# Fitting a minibinder to a lysine- and arginine-rich PIR protein surface

A protein surface lined with lysines and arginines poses a problem of geometry as well as charge. Their long, flexible side chains are comfortable in water, so a binder has to offer them well-placed partners while also covering the nonpolar groups nearby. Here that surface belongs to a PIR superfamily protein from the malaria parasite *Plasmodium ovale wallikeri*, and the binder is a helical miniprotein of 63 residues. All structures and effects on binding described here come from computation, not experiment.

Target sequence, possibly a single domain: MKRGQYNCDKIKAASKKKTNDIFIRYKTPILDNAIKIINEFKKDKDDGVHYKNLCEELNKYVKIQKRCARQEVERQGEIFKSHEWSKIVRSLYITLDTHEIKRLCYLEKDKDESTKKYILNIHEVFRNFCIEKKARLRNISDMNFEQCNDYMSWITEKKRGLQAIDPNYENIREYKEYFDIHHNCNYPWLVSNTPDVTCSQITRSRGKYTFYDTL

Starting binder: MVKITKDQTELEIMDAAYELGHIIKTKIGDEEKYERTMKIIDDYDDNELDIDEVIKELNEIQK

Computed backbone of the complex, before any changes:
Amino acid sequence: MKRGQYNCDKIKAASKKKTNDIFIRYKTPILDNAIKIINEFKKDKDDGVHYKNLCEELNKYVKIQKRCARQEVERQGEIFKSHEWSKIVRSLYITLDTHEIKRLCYLEKDKDESTKKYILNIHEVFRNFCIEKKARLRNISDMNFEQCNDYMSWITEKKRGLQAIDPNYENIREYKEYFDIHHNCNYPWLVSNTPDVTCSQITRSRGKYTFYDTL
Amino acid sequence: MVKITKDQTELEIMDAAYELGHIIKTKIGDEEKYERTMKIIDDYDDNELDIDEVIKELNEIQK
Repeated sequence: MKRGQYNCDKIKAASKKKTNDIFIRYKTPILDNAIKIINEFKKDKDDGVHYKNLCEELNKYVKIQKRCARQEVERQGEIFKSHEWSKIVRSLYITLDTHEIKRLCYLEKDKDESTKKYILNIHEVFRNFCIEKKARLRNISDMNFEQCNDYMSWITEKKRGLQAIDPNYENIREYKEYFDIHHNCNYPWLVSNTPDVTCSQITRSRGKYTFYDTL
Repeated sequence: MVKITKDQTELEIMDAAYELGHIIKTKIGDEEKYERTMKIIDDYDDNELDIDEVIKELNEIQK
């Protein structure tokens, strides 16, 4: 599947079916490609799934397919039936649930869209932090005392930033299954008082220090 | 032209909205009103309008 390229070709092909029922005509091509999108985002997850981009891409994809279906129904001189389309949306939510993203992803008329967008924004901030944390930890054995303290100051700053957008880490805790980005960056680590590294152990020695796994 | 009232369910109102759009495009031939009707539907789907606003706007188009 080609990411970011959504056209009407499969909808046009499905419009050749002899039924006028939107659900019967369009369900399979729409759901099949939605599953491909989900699987593509989950395929390479060394830094956790990018749930914000996944959910936005799914929402965009479904909106485009709806527009395609409306155009084809209109071209055939028929009336687009909202109650038939709603069956496809219901089927898509079952698919989201099967893939464990129903709590985060939103489609049309989702009453929880604002909450889901808020959670997805927190997730993106946390995931980006975790990616940078992993990159910095690759160099930890080469850090001198000053660099180690800069790392720990950076951690403190980032945790304060996360606390500002998610007071008491309430949403990160509630959705913690999605915030397990990697071994050194997850909810247990976030609320731990154990530092990643003890910079004081290298203060007067060779510039080496002991890395601690906070979990 | 099409009944759009508070006594209908949300699905009935949206079905009526699409029926109205069809009539506007195919029987009246007013592309501007058709696009306004489709925008109202899209805004409802995007949570930018509530159902009472949809009813009001669609009935204004029918005047």

In the starting model, the binder's first helix lies against target R70, E74 and the stretch from I79 to H83. Its second helix and the following loop face target K63, K66, R70, E74 and the region around K109. Each variant is built on the best design so far and compared with it.

## E10D and E48K

What happens when binder E10, in the first helix, is shortened and E48, in the loop, has its charge reversed? Predicted binding is stronger, and both replacements are kept.

Neither position touches the target consistently, before or after. Binder Y18 gains a hydrogen bond to target R70, so the effect may be indirect, but it cannot be assigned to either replacement.

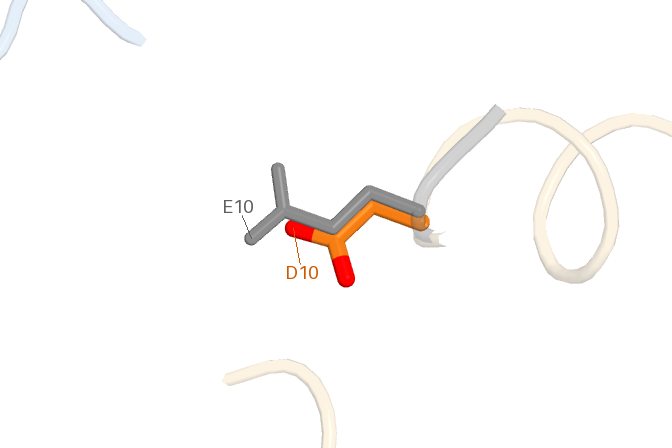
E10D, with no target residue close enough to draw; close-ups show old side chains in gray, new ones in orange and target residues in blue. In every panel, a dashed line is a polar contact in that particular model; the text goes by what most predictions agree on, which may be fewer bonds.

## D42S

How does serine compare with aspartate at position 42 in the binder's second helix? Computed binding goes down, so D42 stays.

The aspartate forms salt bridges with target R67 and R70, whereas the short, neutral serine only grazes R70. Binder D45 and D46 pick up salt bridges to those arginines, but this apparently does not make up for the loss.

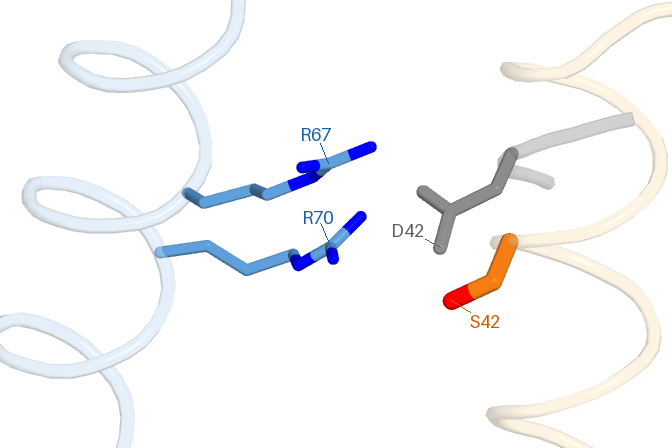
D42S with target R67 and R70.

## Y18W and D45Y

What do larger aromatic side chains do at position 18 in the first helix and 45 in the second? Predicted binding is essentially unchanged, and neither is adopted.

Tryptophan keeps the tyrosine's packing against target R70 and F80, and hydrogen bonds to S82 instead of R70. Y45 gives up a salt bridge with target K66, but removes a negative charge near E108, lies against E108 and K109, and hydrogen bonds to S82. Gains and losses may cancel.

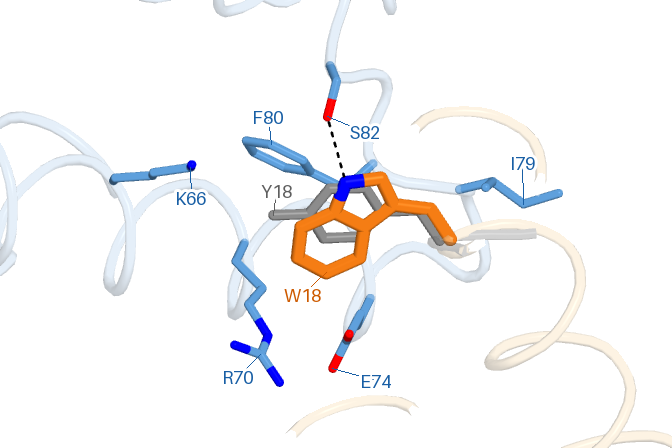
Y18W with target K66, R70, E74, I79, F80 and S82.

## Y18I and Y34F

What follows from replacing a tyrosine in each binder helix with a purely nonpolar residue? The predicted effect is strongly negative, and both tyrosines stay.

Y18 rests on target R70 and F80 and hydrogen bonds to R70, while Y34 touches and hydrogen bonds to E74. The variant cannot be placed reliably on the target. Isoleucine lacks the broad ring and phenylalanine lacks the hydroxyl, and either loss could be responsible.

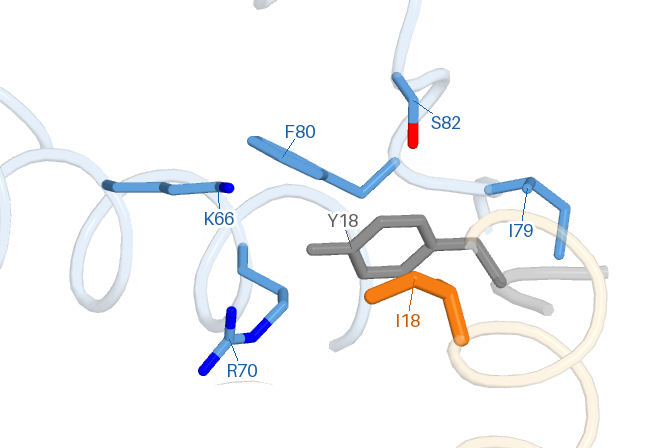
Y18I with target K66, R70, I79, F80 and S82.

## E12D

Does shortening the acid at position 12 in the first helix make a difference? Computed binding goes up, and D12 is carried forward.

The glutamate has no lasting target contact, but the aspartate hydrogen bonds to target H83. Binder L11 also settles against H83 and S86, and D15 against K81, although some hydrogen bonds elsewhere disappear, including that from binder Y18 to target R70. The shorter side chain probably holds its carboxylate where the histidine can reach it.

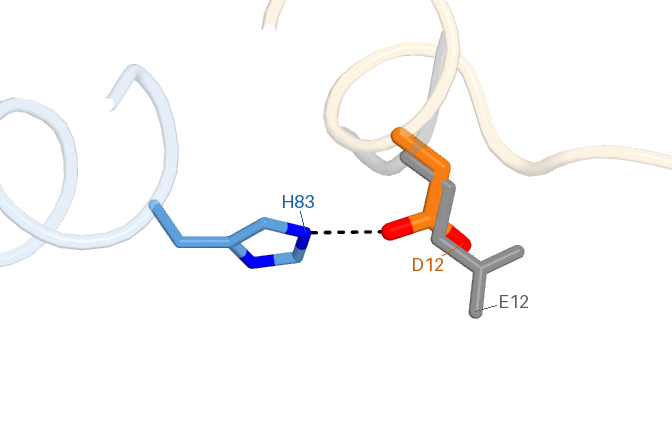
E12D with target H83.

## Y18M and N47T

How does the binder fare with methionine at position 18 and threonine at loop position 47? Predicted binding is weaker, and both are set aside.

Methionine still covers target R70 and F80, but threonine loses the asparagine's hydrogen bond to K109 and only brushes it. That lost bond is a plausible cause, though a flexible methionine may also fit less well than a ring.

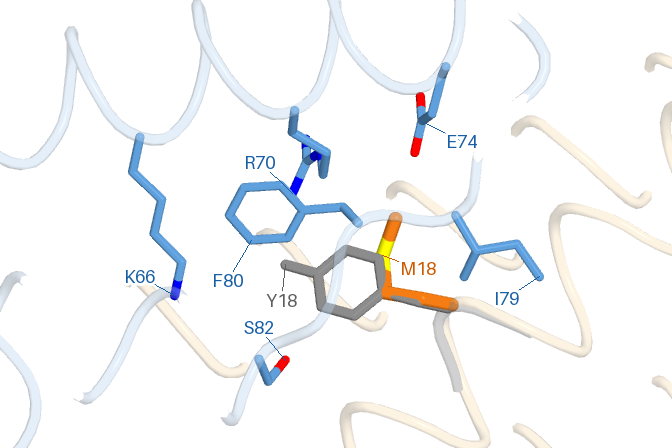
Y18M with target K66, R70, E74, I79, F80 and S82.

## D42Q

What does glutamine do in place of binder D42? It is strongly disfavored by the calculation and is dropped.

Where aspartate pairs with target R67 and R70, this variant yields no dependable binding arrangement. An amide can hydrogen bond but carries no charge. Since serine is also neutral and costs less, the extra length may add to the damage.

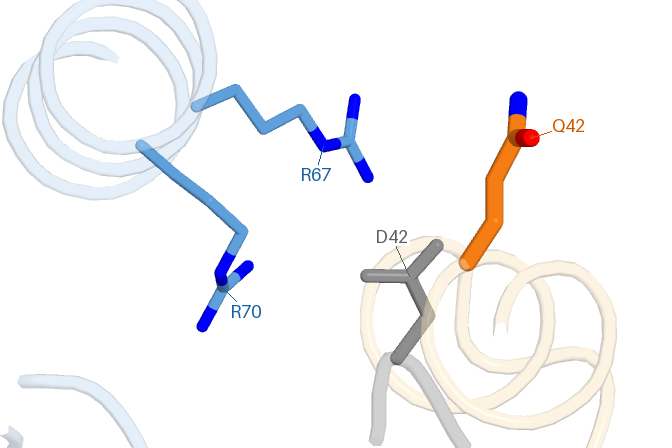
D42Q with target R67 and R70.

## H22N and K25R

What comes of exchanging these polar residues in the first helix? Computed binding stays about level, so the best design so far stands.

Asparagine sits against target I79 as histidine does. Arginine keeps the lysine's charge but makes only glancing contact with target E74, losing the salt bridge. That bridge seems to contribute little, unless the asparagine compensates.

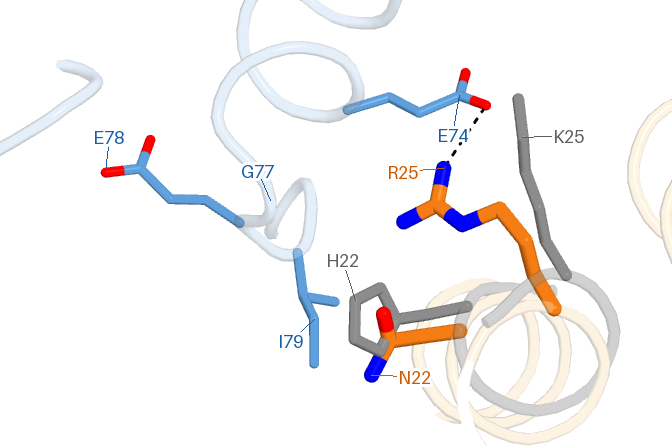
H22N and K25R with target E74, G77, E78 and I79.

## M38D

How does an additional acid in the second helix affect the interface? The predicted effect is neutral, and the replacement is not kept.

Binder M38 hardly reaches target R70, whereas aspartate forms salt bridges with R67 and R70, and binder I41 gains contact with R70. These contacts bring no net benefit, perhaps because D42 already serves the same arginines.

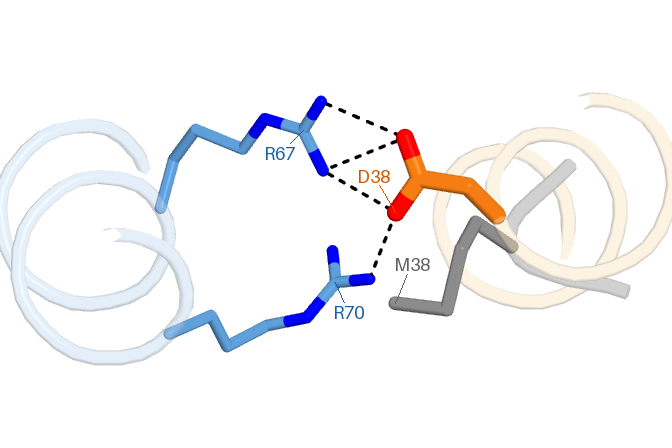
M38D with target R67 and R70.

## D12E and D45Y

What if binder position 12 returns to glutamate while 45 becomes tyrosine? Predicted binding is about the same, and both aspartates remain.

E12 loses the hydrogen bond to target H83. Y45 trades the K66 salt bridge and the likely repulsion from E108 for packing against target E108 and K109. Since aspartate is favored at 12 when tested alone, the tyrosine may be offsetting a loss, but it is never tested by itself.

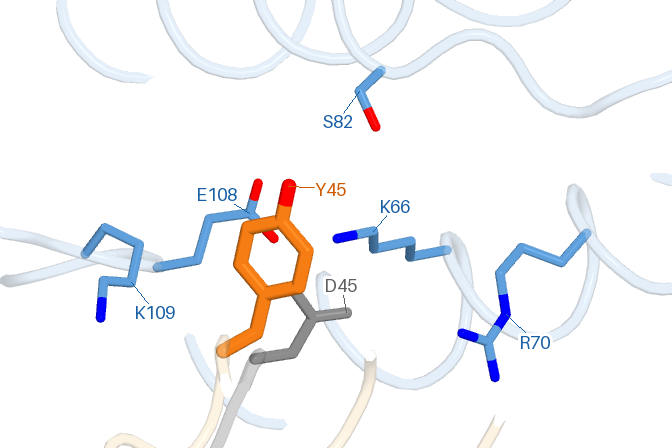
D45Y with target K66, R70, S82, E108 and K109.

## M38K and I40V

What do a lysine at 38 and a smaller branched residue at 40 bring to the second helix? The predicted effect is positive, and both join the best design so far.

Like methionine, K38 only skims target R70, and position 40 makes no sustained target contact in either form. Binder D42 gains packing against target R67, hinting at a small adjustment of the helix. The contacts do not otherwise explain the result or show which replacement matters.

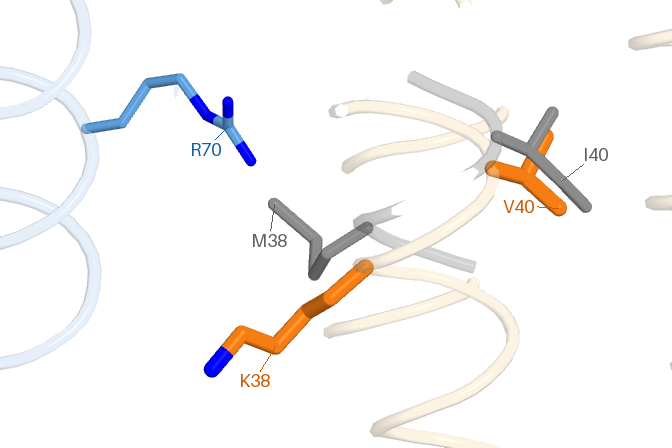
M38K and I40V with target R70.

## D42E

Are aspartate and glutamate interchangeable at binder position 42? Computed binding falls sharply with glutamate, and D42 is retained.

The charge is identical, yet E42 holds no stable target contact, losing the salt bridges to R67 and R70. Farther away, binder D15 loses its hydrogen bond to target H83. Together with serine and glutamine, this suggests that the position needs both negative charge and short reach.

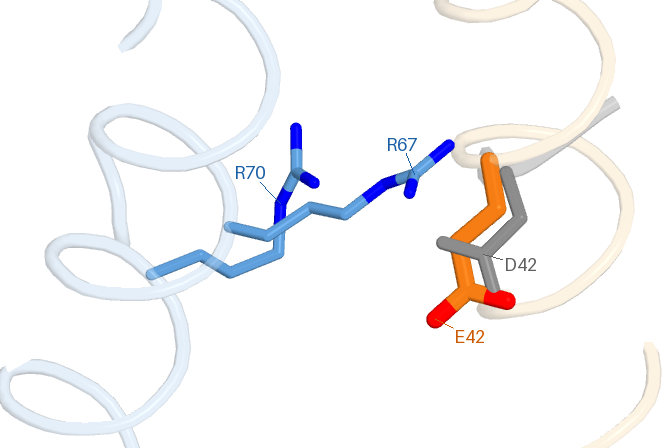
D42E with target R67 and R70.

## N47K

How does lysine behave at position 47 in the binder's loop? Predicted binding is much weaker, so asparagine stays.

N47 hydrogen bonds to target K109, while the variant has no trustworthy modelled position on the target. Lysine cannot accept that bond and would bring like charges together, either of which could explain the result.

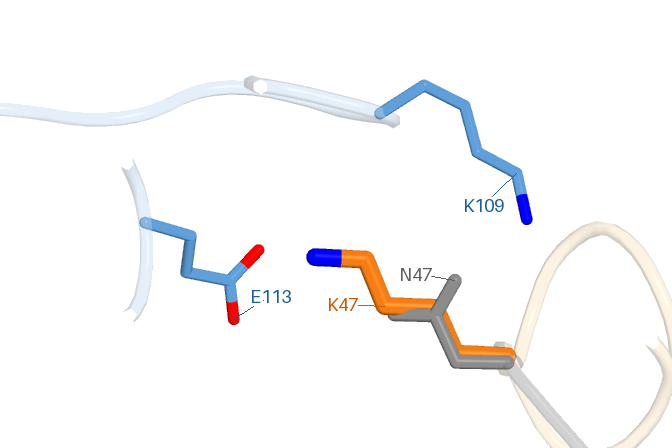
N47K, laid onto the earlier design's pose, with target K109 and E113.

## D42W and D46Q

What happens when these second-helix aspartates become tryptophan and glutamine? The pair is heavily disfavored by the calculation and is discarded.

Binder D42 pairs with target R67 and R70, and D46 with R67. With both charges gone and a bulky ring added, no convincing complex emerges. The other results at 42 suggest that losing this aspartate could suffice, leaving the role of D46Q unknown.

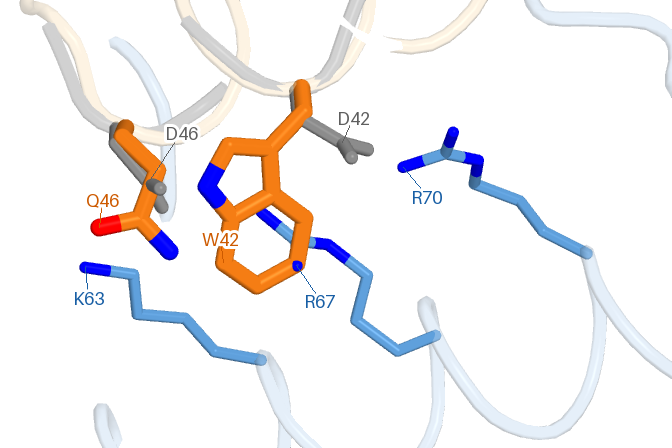
D42W and D46Q, laid onto the earlier design's pose, with target K63, R67 and R70.

## D15E and N47M

How does a longer acid in the first helix combine with methionine in the loop? The predicted effect is large and negative, and neither is kept.

Binder D15 nestles against target K81 and S82, hydrogen bonding to H83 and the S82 backbone, while N47 bonds to K109. The variant's placement is too uncertain to read new contacts. Both replacements could disturb polar anchors, and their effects cannot be separated.

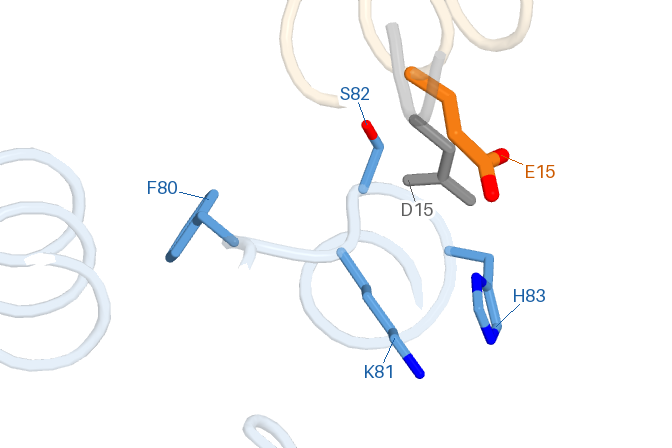
D15E with target F80, K81, S82 and H83.

## D15E and E19K

And what if D15E comes with a charge reversal one helical turn away? Computed binding drops steeply, so D15 and E19 remain.

E15 still touches target K81 and hydrogen bonds to the backbone of S82 and H83, but loses the H83 side-chain bond and the packing on S82. Binder residue 19 has only marginal contact with target I79 either way. D15E is the natural suspect, although a new lysine facing this positive surface could also hurt.

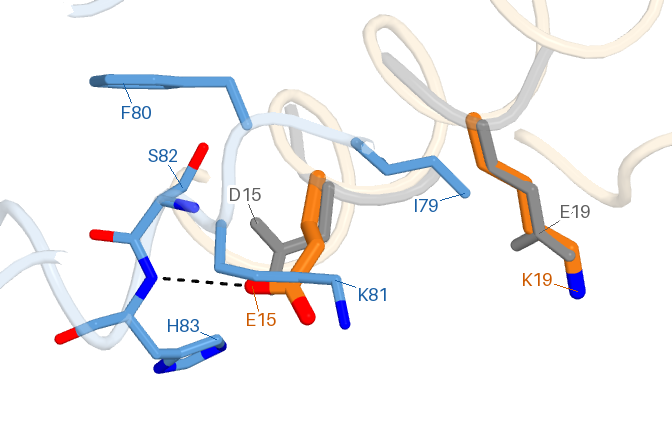
D15E and E19K with target I79, F80, K81, S82 and H83.

## What this target wants from a binder

The best design overall carries E10D, E12D, M38K, I40V and E48K. Its predicted binding is much stronger than that of the starting binder, and its interface is modelled with confidence.

Final binder: MVKITKDQTDLDIMDAAYELGHIIKTKIGDEEKYERTKKVIDDYDDNKLDIDEVIKELNEIQK

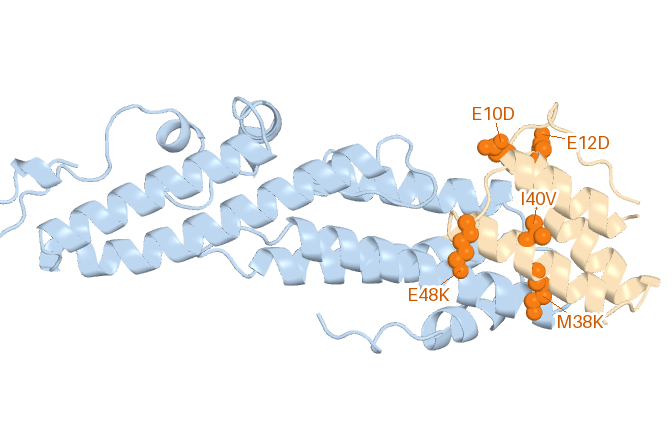
The final complex, with the target in pale blue, the binder in pale orange and side chains that differ from the start as orange spheres.

The predictions favor short acids in precise places. The clearest case is binder D42, facing target R67 and R70, with D45 and D46 adding salt bridges to the same basic patch. Near target H83, aspartate is favored at binder position 12 and probably at 15.

Around these charges, the modelled interface uses binder L11 against target S82, H83 and S86, an aromatic ring at 18 over R70 and F80, and the Y34 hydroxyl for E74. Target K109 is held by binder Y44 and by N47, whose small amide appears well suited to it. Binder positions 22, 25 and 45 seem more tolerant, though they change only in paired replacements.

The calculations argue against neutralizing or lengthening D42, placing lysine at 47, or giving up the tyrosines at 18 and 34 together. They also give no reason to add acid indiscriminately: new salt bridges from position 38 leave predicted binding unchanged, which suggests that placement matters more than total charge.